Changing a nanobody against a PEP-CTERM domain protein

The starting design is a 114-residue nanobody set against a PEP-CTERM protein-sorting domain-containing protein from Rhodocyclales. All structures and outcomes here are computed predictions, and none has been measured.

Target sequence: MNTDAKPQRFLLPMLAGLGLMVTSLSASAANDYFLKFDGIDGSSTVKGHEKAIEFDSFNWGISITRPQGGSGAGKPVFSDFFWTQDPVDASVGGLTSALWNSQSIATAIVDFTTQVGGGASQTYFRLSFENVFITSLDYSASNGSFVNLAGAFAYDKVTLDYWSQDKSGKFVKTSTASYDLAKGEGSVPAVAALFAQGLAGPQIAVVPEPESYAMFLAGLGLLGAVARRRGGVNAV

Starting nanobody: QVQLVESGGGLVQAEGSLRLSCLVSGDVSNVVFMGWYRQAPGKQREFVARIFRRGKIDYADSVRGRFTISKDNSKKTLYLQMGSLQPEDTAVYYCRLVARGQYWGQGTQVTVSS

Predicted starting complex, target first:
């Protein structure tokens, strides 16, 4: 009977591999979306987004149209901003009134947020729309659920802002771009590029814990020593 | 694909009249308004007039009483009747459709000579 069962050495490499998996899992963050129309209150109680609409999905973009019978290159077309929410919230009355009356809403702010470090919601990407008009509100339900909404709005101007997390963990604004559809002013390429950056998600600074640094550096040292012994045949 | 094609521009003497047309091709849903904008040389594009789905009409102060916006849904055409034209009305006039999608025409030149 062998009580010196050191076959557990294979488990030690798995424990080191497990440590690496733990460091990869530390990057998890929750992403939430908020939409706030000027003068129309939603139901959110999230700090920093009180009375916003909490929404589930969106669709927005820029396309090129070719005029039938026209000449030259196609012109960019900015889509309406489309969103879905499940369930509908306190904003239903205000939104419905704005649609019915073709009412101009001064601003709509769309916030893309993340929770990093177990703290409050942090905006990393924002769409700010000016001179907003509701273009559709489609209500639906399925058996066993509350009423949900697919909505859309048009606008005269859009501004995109992006924040990146620096090494201290603070989010700082790093980019902005805008286009005014009514005046024909701004940069479509800059808006498109910044939208693509926003879709890529938050720029989170990855800073391993001090103990993880020590294990990581020790691991690199061991790998280096092994590589040096194998790769350095007669090179030493 | 939705397209807007303006027509009816040209050269006209001061105090004259023109009628602009904007033909909408393609299927459009959830129209909020259609409207006219203009851009004079060296200036930003500016609002002229719009007509909402339910018939409300807005005019810029500079054209109120001289211009009339209308639409013909059966022909899918927006009109701008421009009267009492002045040299300062000289611009490229653009049609805009705001709906599920936002669309602009390529513009038509209006030149008012004194």
């Amino acid at each position: 009977m062998n009580t010196d069962a050191k076959p557990q050495r294979f488990l030690l490499p798995m424990l080191a591999g497990l440590g690496l998996m733990v460091t990869s899992l530390s990057a998890s963050a929750a992403n939430d979306y908020f939409l706030k129309f000027d003068g129309i209150d939603g139901s959110s109680t999230v700090k920093g987004h009180e009375k916003a609409i909490e929404f589930d999905s969106f669709n927005w973009g820029i396309s090129i149209t070719r005029p039938q019978g026209g000449s030259g290159a196609g012109k960019p077309v900015f889509s309406d901003f489309f969103w879905t929410q499940d369930p509908v919230d306190a904003s239903v009355g205000g939104l419905t009134s704005a649609l019915w009356n073709s009412q101009s809403i001064a601003t709509a702010i769309v916030d893309f947020t993340t929770q990093v470090g177990g703290g409050a919601s942090q905006t990393y990407f924002r769409l700010s729309f000016e001179n907003v008009f509701i273009t559709s509100l489609d209500y639906s339900a399925s058996n066993g659920s509350f009423v949900n909404l697919a909505g859309a709005f048009a606008y005269d101007k859009v501004t995109l802002d992006y924040w990146s997390q620096d090494k201290s963990g603070k989010f700082v604004k790093t980019s902005t771009a805008s286009y005014d559809l009514a005046k024909g002013e701004g940069s479509v390429p800059a808006v498109a590029a910044l939208f693509a950056q926003g879709l890529a998600g938050p720029q989170i600074a990855v800073v391993p814990e001090p103990e993880s640094y020590a294990m990581f550096l020790a691991g690199l040292g061991l790998l280096g020593a092994v590589a040096r012994r194998r790769g350095g045949v007669n090179a030493v | 694909q939705v397209q807007l094609v303006e027509s009816g521009g040209g050269l006209v003497q001061a105090e004259g009249s023109l009628r602009l047309s904007c033909l909408v091709s393609g299927d459009v849903s959830n129209v909020v308004f259609m409207g006219w904008y203009r851009q004079a040389p060296g200036k930003q594009r500016e609002f002229v007039a719009r007509i909402f789905r339910r018939g409300k009409i807005d005019y810029a102060d500079s054209v109120r009483g001289r211009f009339t916006i209308s639409k013909d849904n059966s022909k899918k055409t927006l009109y701008l009747q421009m009267g009492s034209l002045q040299p300062e009305d000289t611009a490229v006039y653009y049609c805009r459709l705001v709906a599920r999608g936002q669309y602009w025409g390529q513009g038509t030149q209006v030149t008012v000579s004194s």

Numbering runs sequentially along each chain, not by an antibody scheme. The binder's CDR1 and CDR2 loops gather around target F133, with binder R54 reaching target W100. In CDR3, binder R96 forms a salt bridge with target D156, while binder R100 and G101 meet target F82 and D80. The framework also takes part, resting against target L181 to K183 and E185.

Q: What happens with V to F at position 32, in the binder's CDR1?

A: Predicted binding is much stronger. V32 lies against target F133 and T135, and the phenylalanine adds I134, so the larger ring probably covers this strand more fully. Elsewhere, binder K56, R100 and Q102 gain hydrogen bonds to the target backbone at S102, D80 and F78 respectively, though Q102 leaves target A154. This becomes the best design so far.

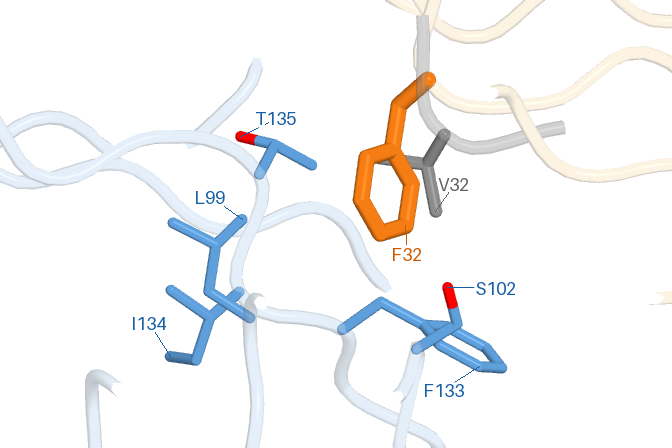
V to F at position 32 is shown near target F133, I134 and T135, with the old side chain gray, the new one orange and target residues blue. Throughout, dashed lines are the polar contacts of just the one model drawn; the discussion ignores those that don't recur across predictions.

Q: What about R to N at position 54, in CDR2?

A: This is expected to reduce affinity sharply, and it is not kept. Both side chains hydrogen-bond to the backbone of target W100. The shorter asparagine adds a bond to target S102 but no longer leans on W100, and binder Y37 loses contact with target A182. These shifts do not clearly explain so large a drop.

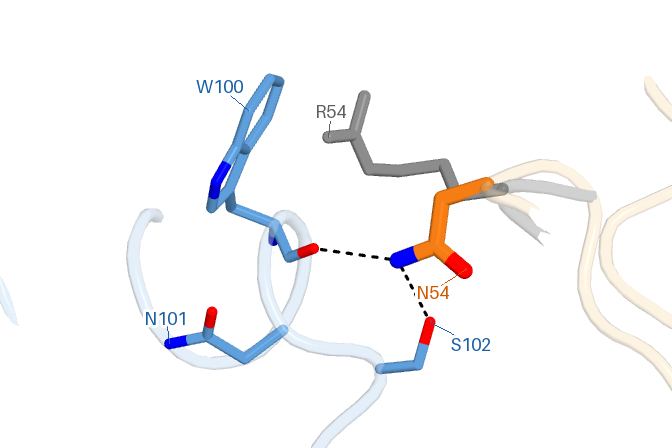
R to N at position 54 is shown with target W100, N101 and S102.

Q: How does G to Y at position 101, in CDR3, fare?

A: It is predicted to be very damaging. The glycine only grazes target F78, S79 and D80, and with tyrosine the model cannot place the binder reliably. The ring may crowd the loop, but no contacts confirm this. Glycine stays.

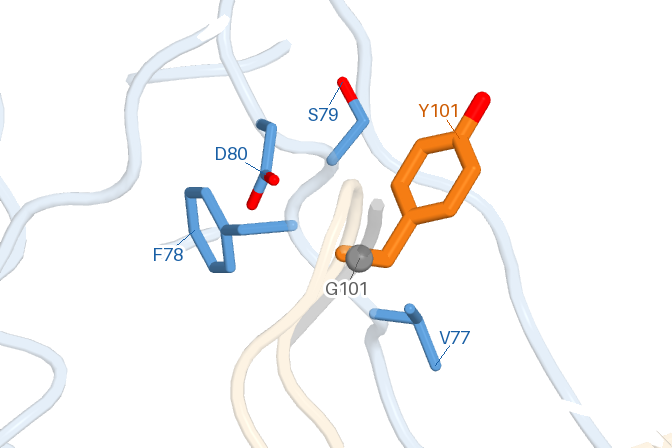
G to Y at position 101 is overlaid on the earlier design's pose, beside target V77 to D80.

Q: And R to T at position 54?

A: Predicted binding is much weaker, so arginine remains. No dependable binding arrangement emerges. Threonine may be too short to supply either the arginine's packing or its hydrogen bond at target W100.

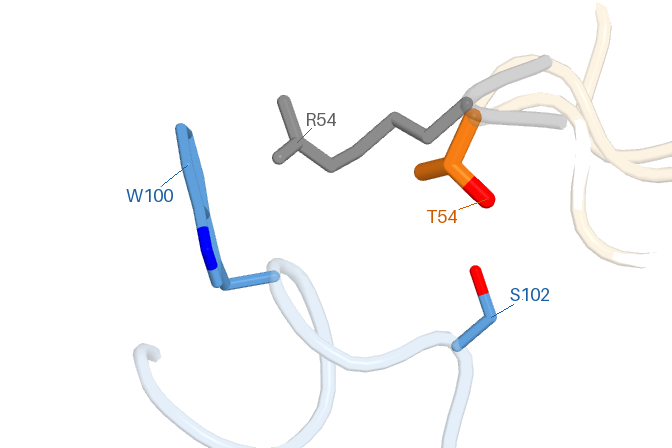
R to T at position 54 is overlaid on the earlier design's pose, near target W100 and S102.

Q: What does F to T at position 32 do?

A: It is expected to reduce affinity and is set aside. The small, polar threonine keeps only target T135, giving up F133 and I134, and binder R100 loses a backbone hydrogen bond with target D80. Reduced nonpolar coverage is a likely cause.

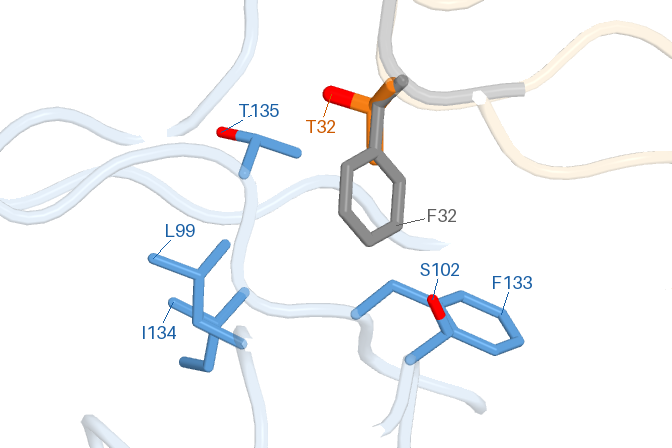
F to T at position 32 is shown with target F133, I134 and T135.

Q: What about F to I at position 32?

A: This is predicted to be strongly damaging, and phenylalanine stays. With isoleucine, the complex is too uncertain to read. Hydrophobicity alone seems insufficient at target F133 to T135, where a flat ring outperforms all three branched side chains tried.

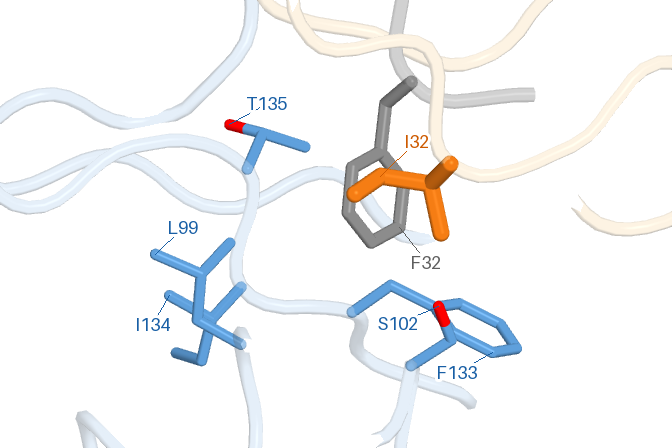
F to I at position 32 is shown with target F133, I134 and T135.

Q: How does R to T at position 96, at the base of CDR3, turn out?

A: Predicted binding is far weaker, and the change is dropped. The arginine pairs with target D156 and hydrogen-bonds to the backbone of target Y155. Threonine lacks its charge and reach, which may be why no reliable complex is predicted.

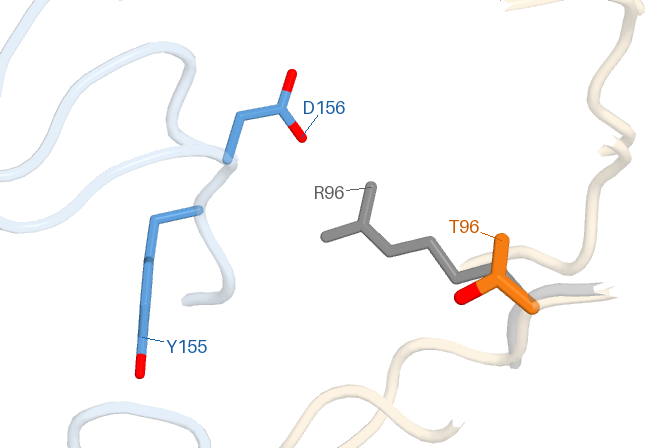
R to T at position 96 is overlaid on the earlier design's pose, by target Y155 and D156.

Q: What follows from R to T at position 53, in CDR2?

A: The change is expected to reduce affinity greatly and is not kept. The arginine merely brushes target L99 and T135, yet with threonine the binder's placement becomes uncertain. Such light contacts do not explain the result.

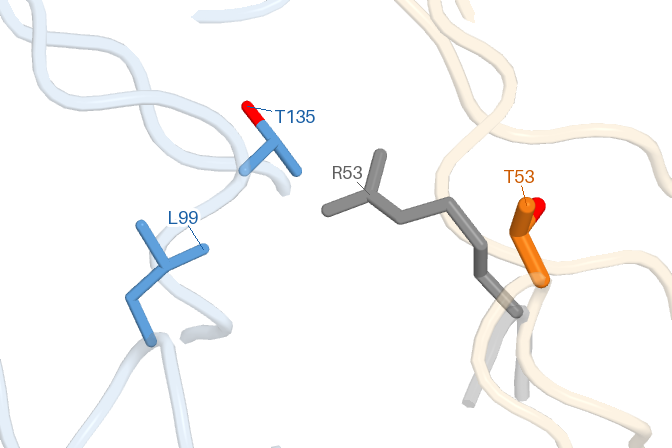
R to T at position 53 is shown with target L99 and T135.

Q: What about G to R at position 101?

A: It is predicted to be very damaging, so glycine remains. Although the glycine sits near the acidic target D80, a positive side chain here yields no trustworthy complex. A nearby opposite charge does not guarantee a salt bridge.

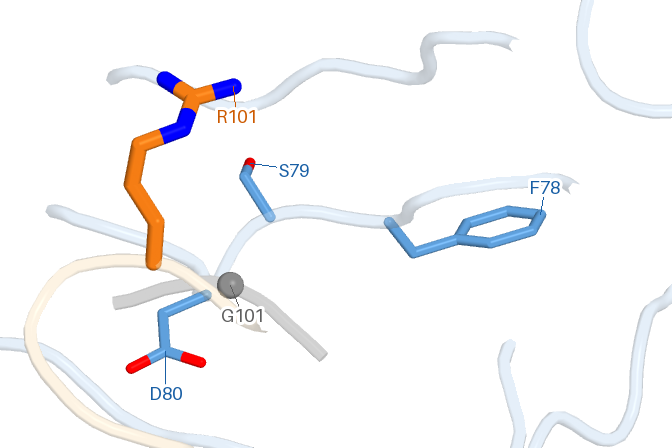
G to R at position 101 is shown with target F78, S79 and D80.

Q: What happens with Q to H at position 102, in CDR3?

A: This is expected to enhance affinity. Histidine keeps the glutamine's backbone pairing with target F78 and its contact with target L181. It gives up a hydrogen bond to the target Y155 backbone, but bonds to target D80 and packs against A154 and Y155. A polar ring plausibly suits this mix of acidic and nonpolar neighbours. Binder R53 also gains a bond to the target T135 backbone. The design with F32 and H102 is now the best so far.

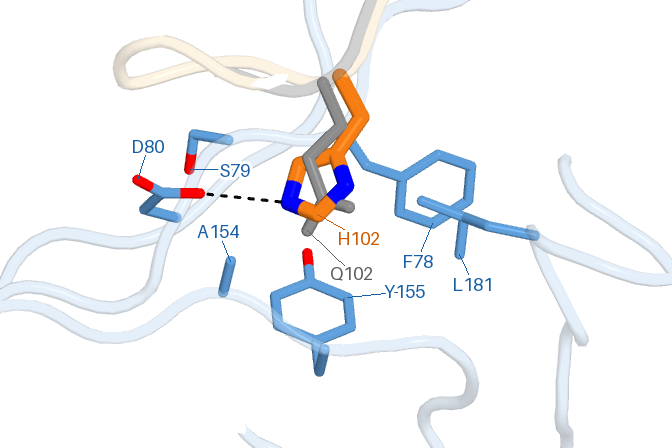
Q to H at position 102 is shown with target F78, D80, A154, Y155 and L181.

Q: On this background, how does G to L at position 101 fare?

A: It is predicted to be tolerated, with no clear gain, so glycine is retained. Leucine rests on target V77 and S79, which glycine hardly reaches. A side chain can therefore fit here. Tyrosine and arginine were tried next to binder Q102, so their different outcomes could reflect either their chemistry or that neighbour.

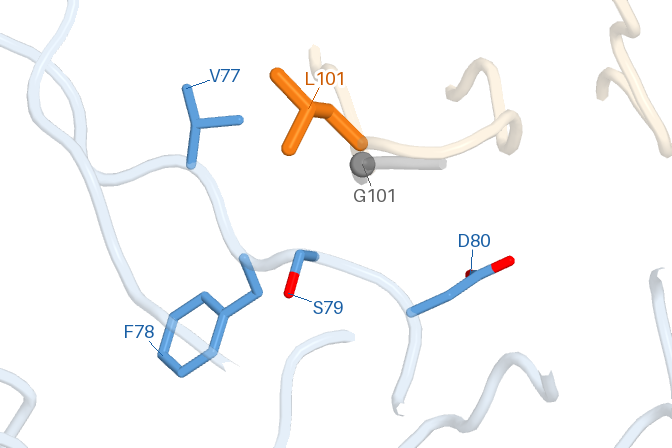
G to L at position 101 is shown with target V77 to D80.

Q: What does R to N at position 54 do with binder H102 present?

A: Predicted binding is about the same, and arginine stays. As before, asparagine keeps the bond to the target W100 backbone and trades packing on W100 for a bond to target S102. This time binder F32 gains contact with target S102, and binder Y37 keeps its contact. Perhaps H102 steadies the interface enough to absorb a change that was costly without it.

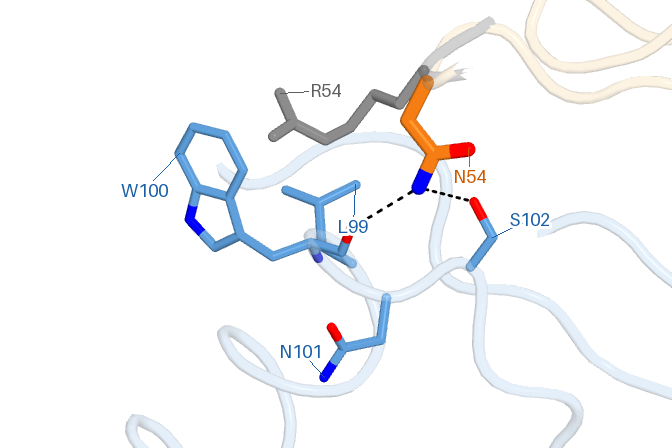
R to N at position 54 is shown with target L99 to S102.

Q: What about R to K at position 96?

A: This is predicted to be severely damaging and is dropped. Lysine keeps the positive charge, yet no reliable placement is found. Together with the threonine result, this suggests that arginine's long, forked tip is needed to engage target D156 and the Y155 backbone at once.

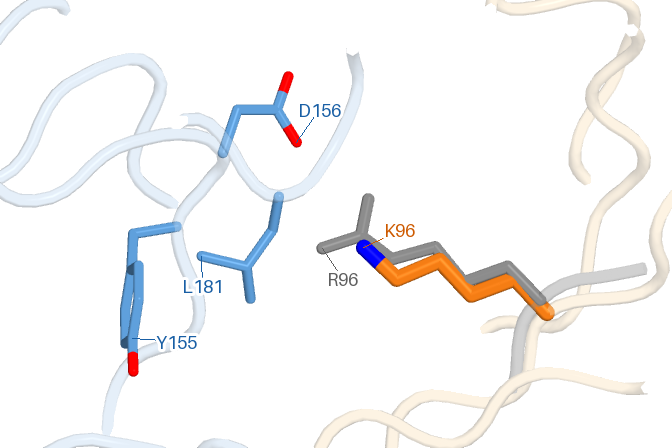
R to K at position 96 is shown with target Y155, D156 and L181.

Q: How does F to T at position 52, in CDR2, turn out?

A: Predicted binding is much weaker, so phenylalanine stays. Its ring lies against target S102 and F133, whereas the threonine design has no well-defined docking position. The likely loss is part of the aromatic cluster around target F133.

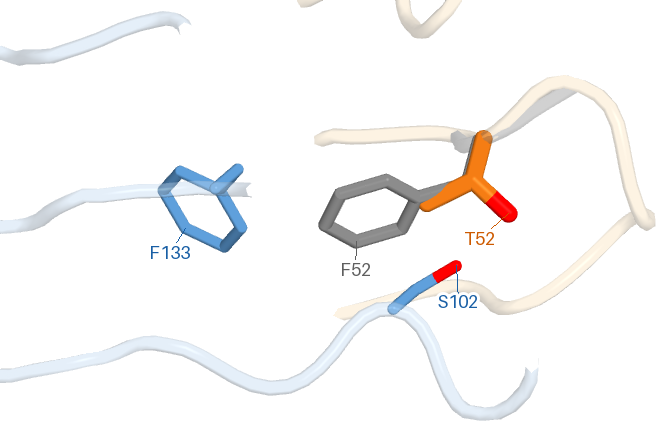
F to T at position 52 is shown with target S102 and F133.

Q: What happens with R to Y at position 100, in CDR3?

A: It is expected to reduce affinity and is not kept. Tyrosine preserves the backbone hydrogen bonds to target D80 and the packing on target F82, and adds contact with target S136. However, binder R53 loses its bond to target T135. That loss, or the missing positive charge near acidic target residues, may contribute.

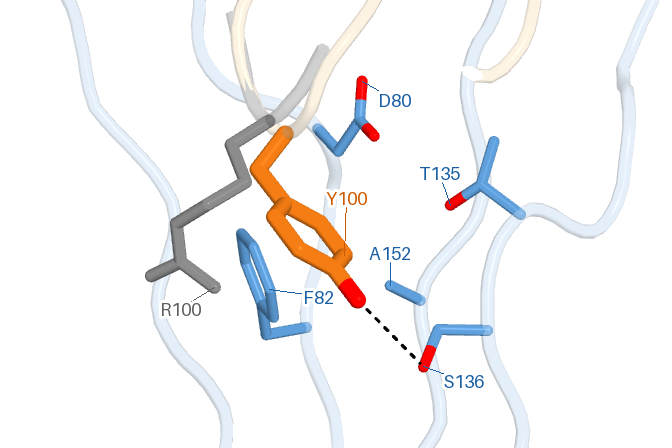
R to Y at position 100 is shown with target D80, F82 and S136.

Q: And Y to S at position 103, in CDR3?

A: The change is predicted to be damaging, so tyrosine remains. Its ring covers target V77, while serine makes no lasting contact, and binder W104 loses its backbone hydrogen bond to target K75. The ring probably helps hold this stretch against the target strand.

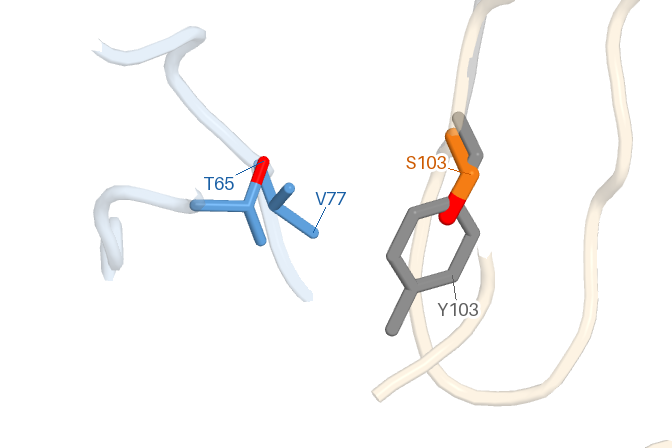
Y to S at position 103 is shown with target T65 and V77.

The best design overall carries V to F at position 32 and Q to H at position 102. Its predicted binding is much stronger than that of the starting design, and its interface is modelled with confidence.

Final nanobody: QVQLVESGGGLVQAEGSLRLSCLVSGDVSNVFFMGWYRQAPGKQREFVARIFRRGKIDYADSVRGRFTISKDNSKKTLYLQMGSLQPEDTAVYYCRLVARGHYWGQGTQVTVSS

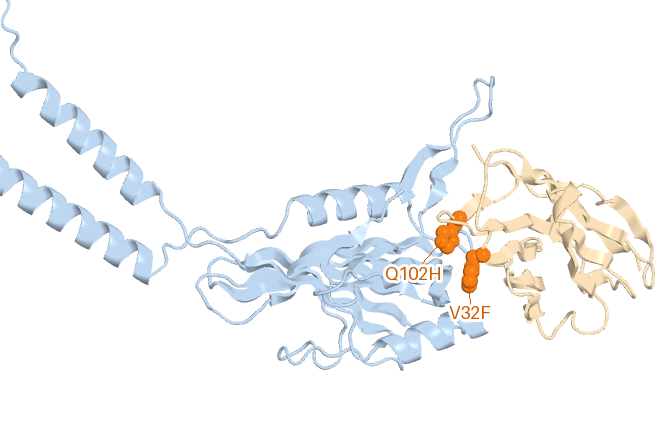
The whole final complex is shown with the target pale blue, the binder pale orange and the side chains that differ from the start as orange spheres.

For this target, the predictions favor aromatic rings at binder positions 32 and 52, around target F133, and at binder 103, over target V77. They favor arginine at binder 96 for target D156 and the Y155 backbone, and histidine at binder 102 between target D80 and Y155, with the CDR3 backbone paired to target F78 and D80. Arginine is also preferred at binder 53 and 100, for less clear reasons.

Arginine is the safer choice at binder 54, where asparagine is tolerated only alongside binder H102. Binder 101 accepts glycine or, with H102, leucine. The predictions argue against small or branched replacements for the rings, lysine at 96, threonine at 53, 54 or 96, and tyrosine at 100. They also disfavor tyrosine or arginine at 101, at least next to binder Q102.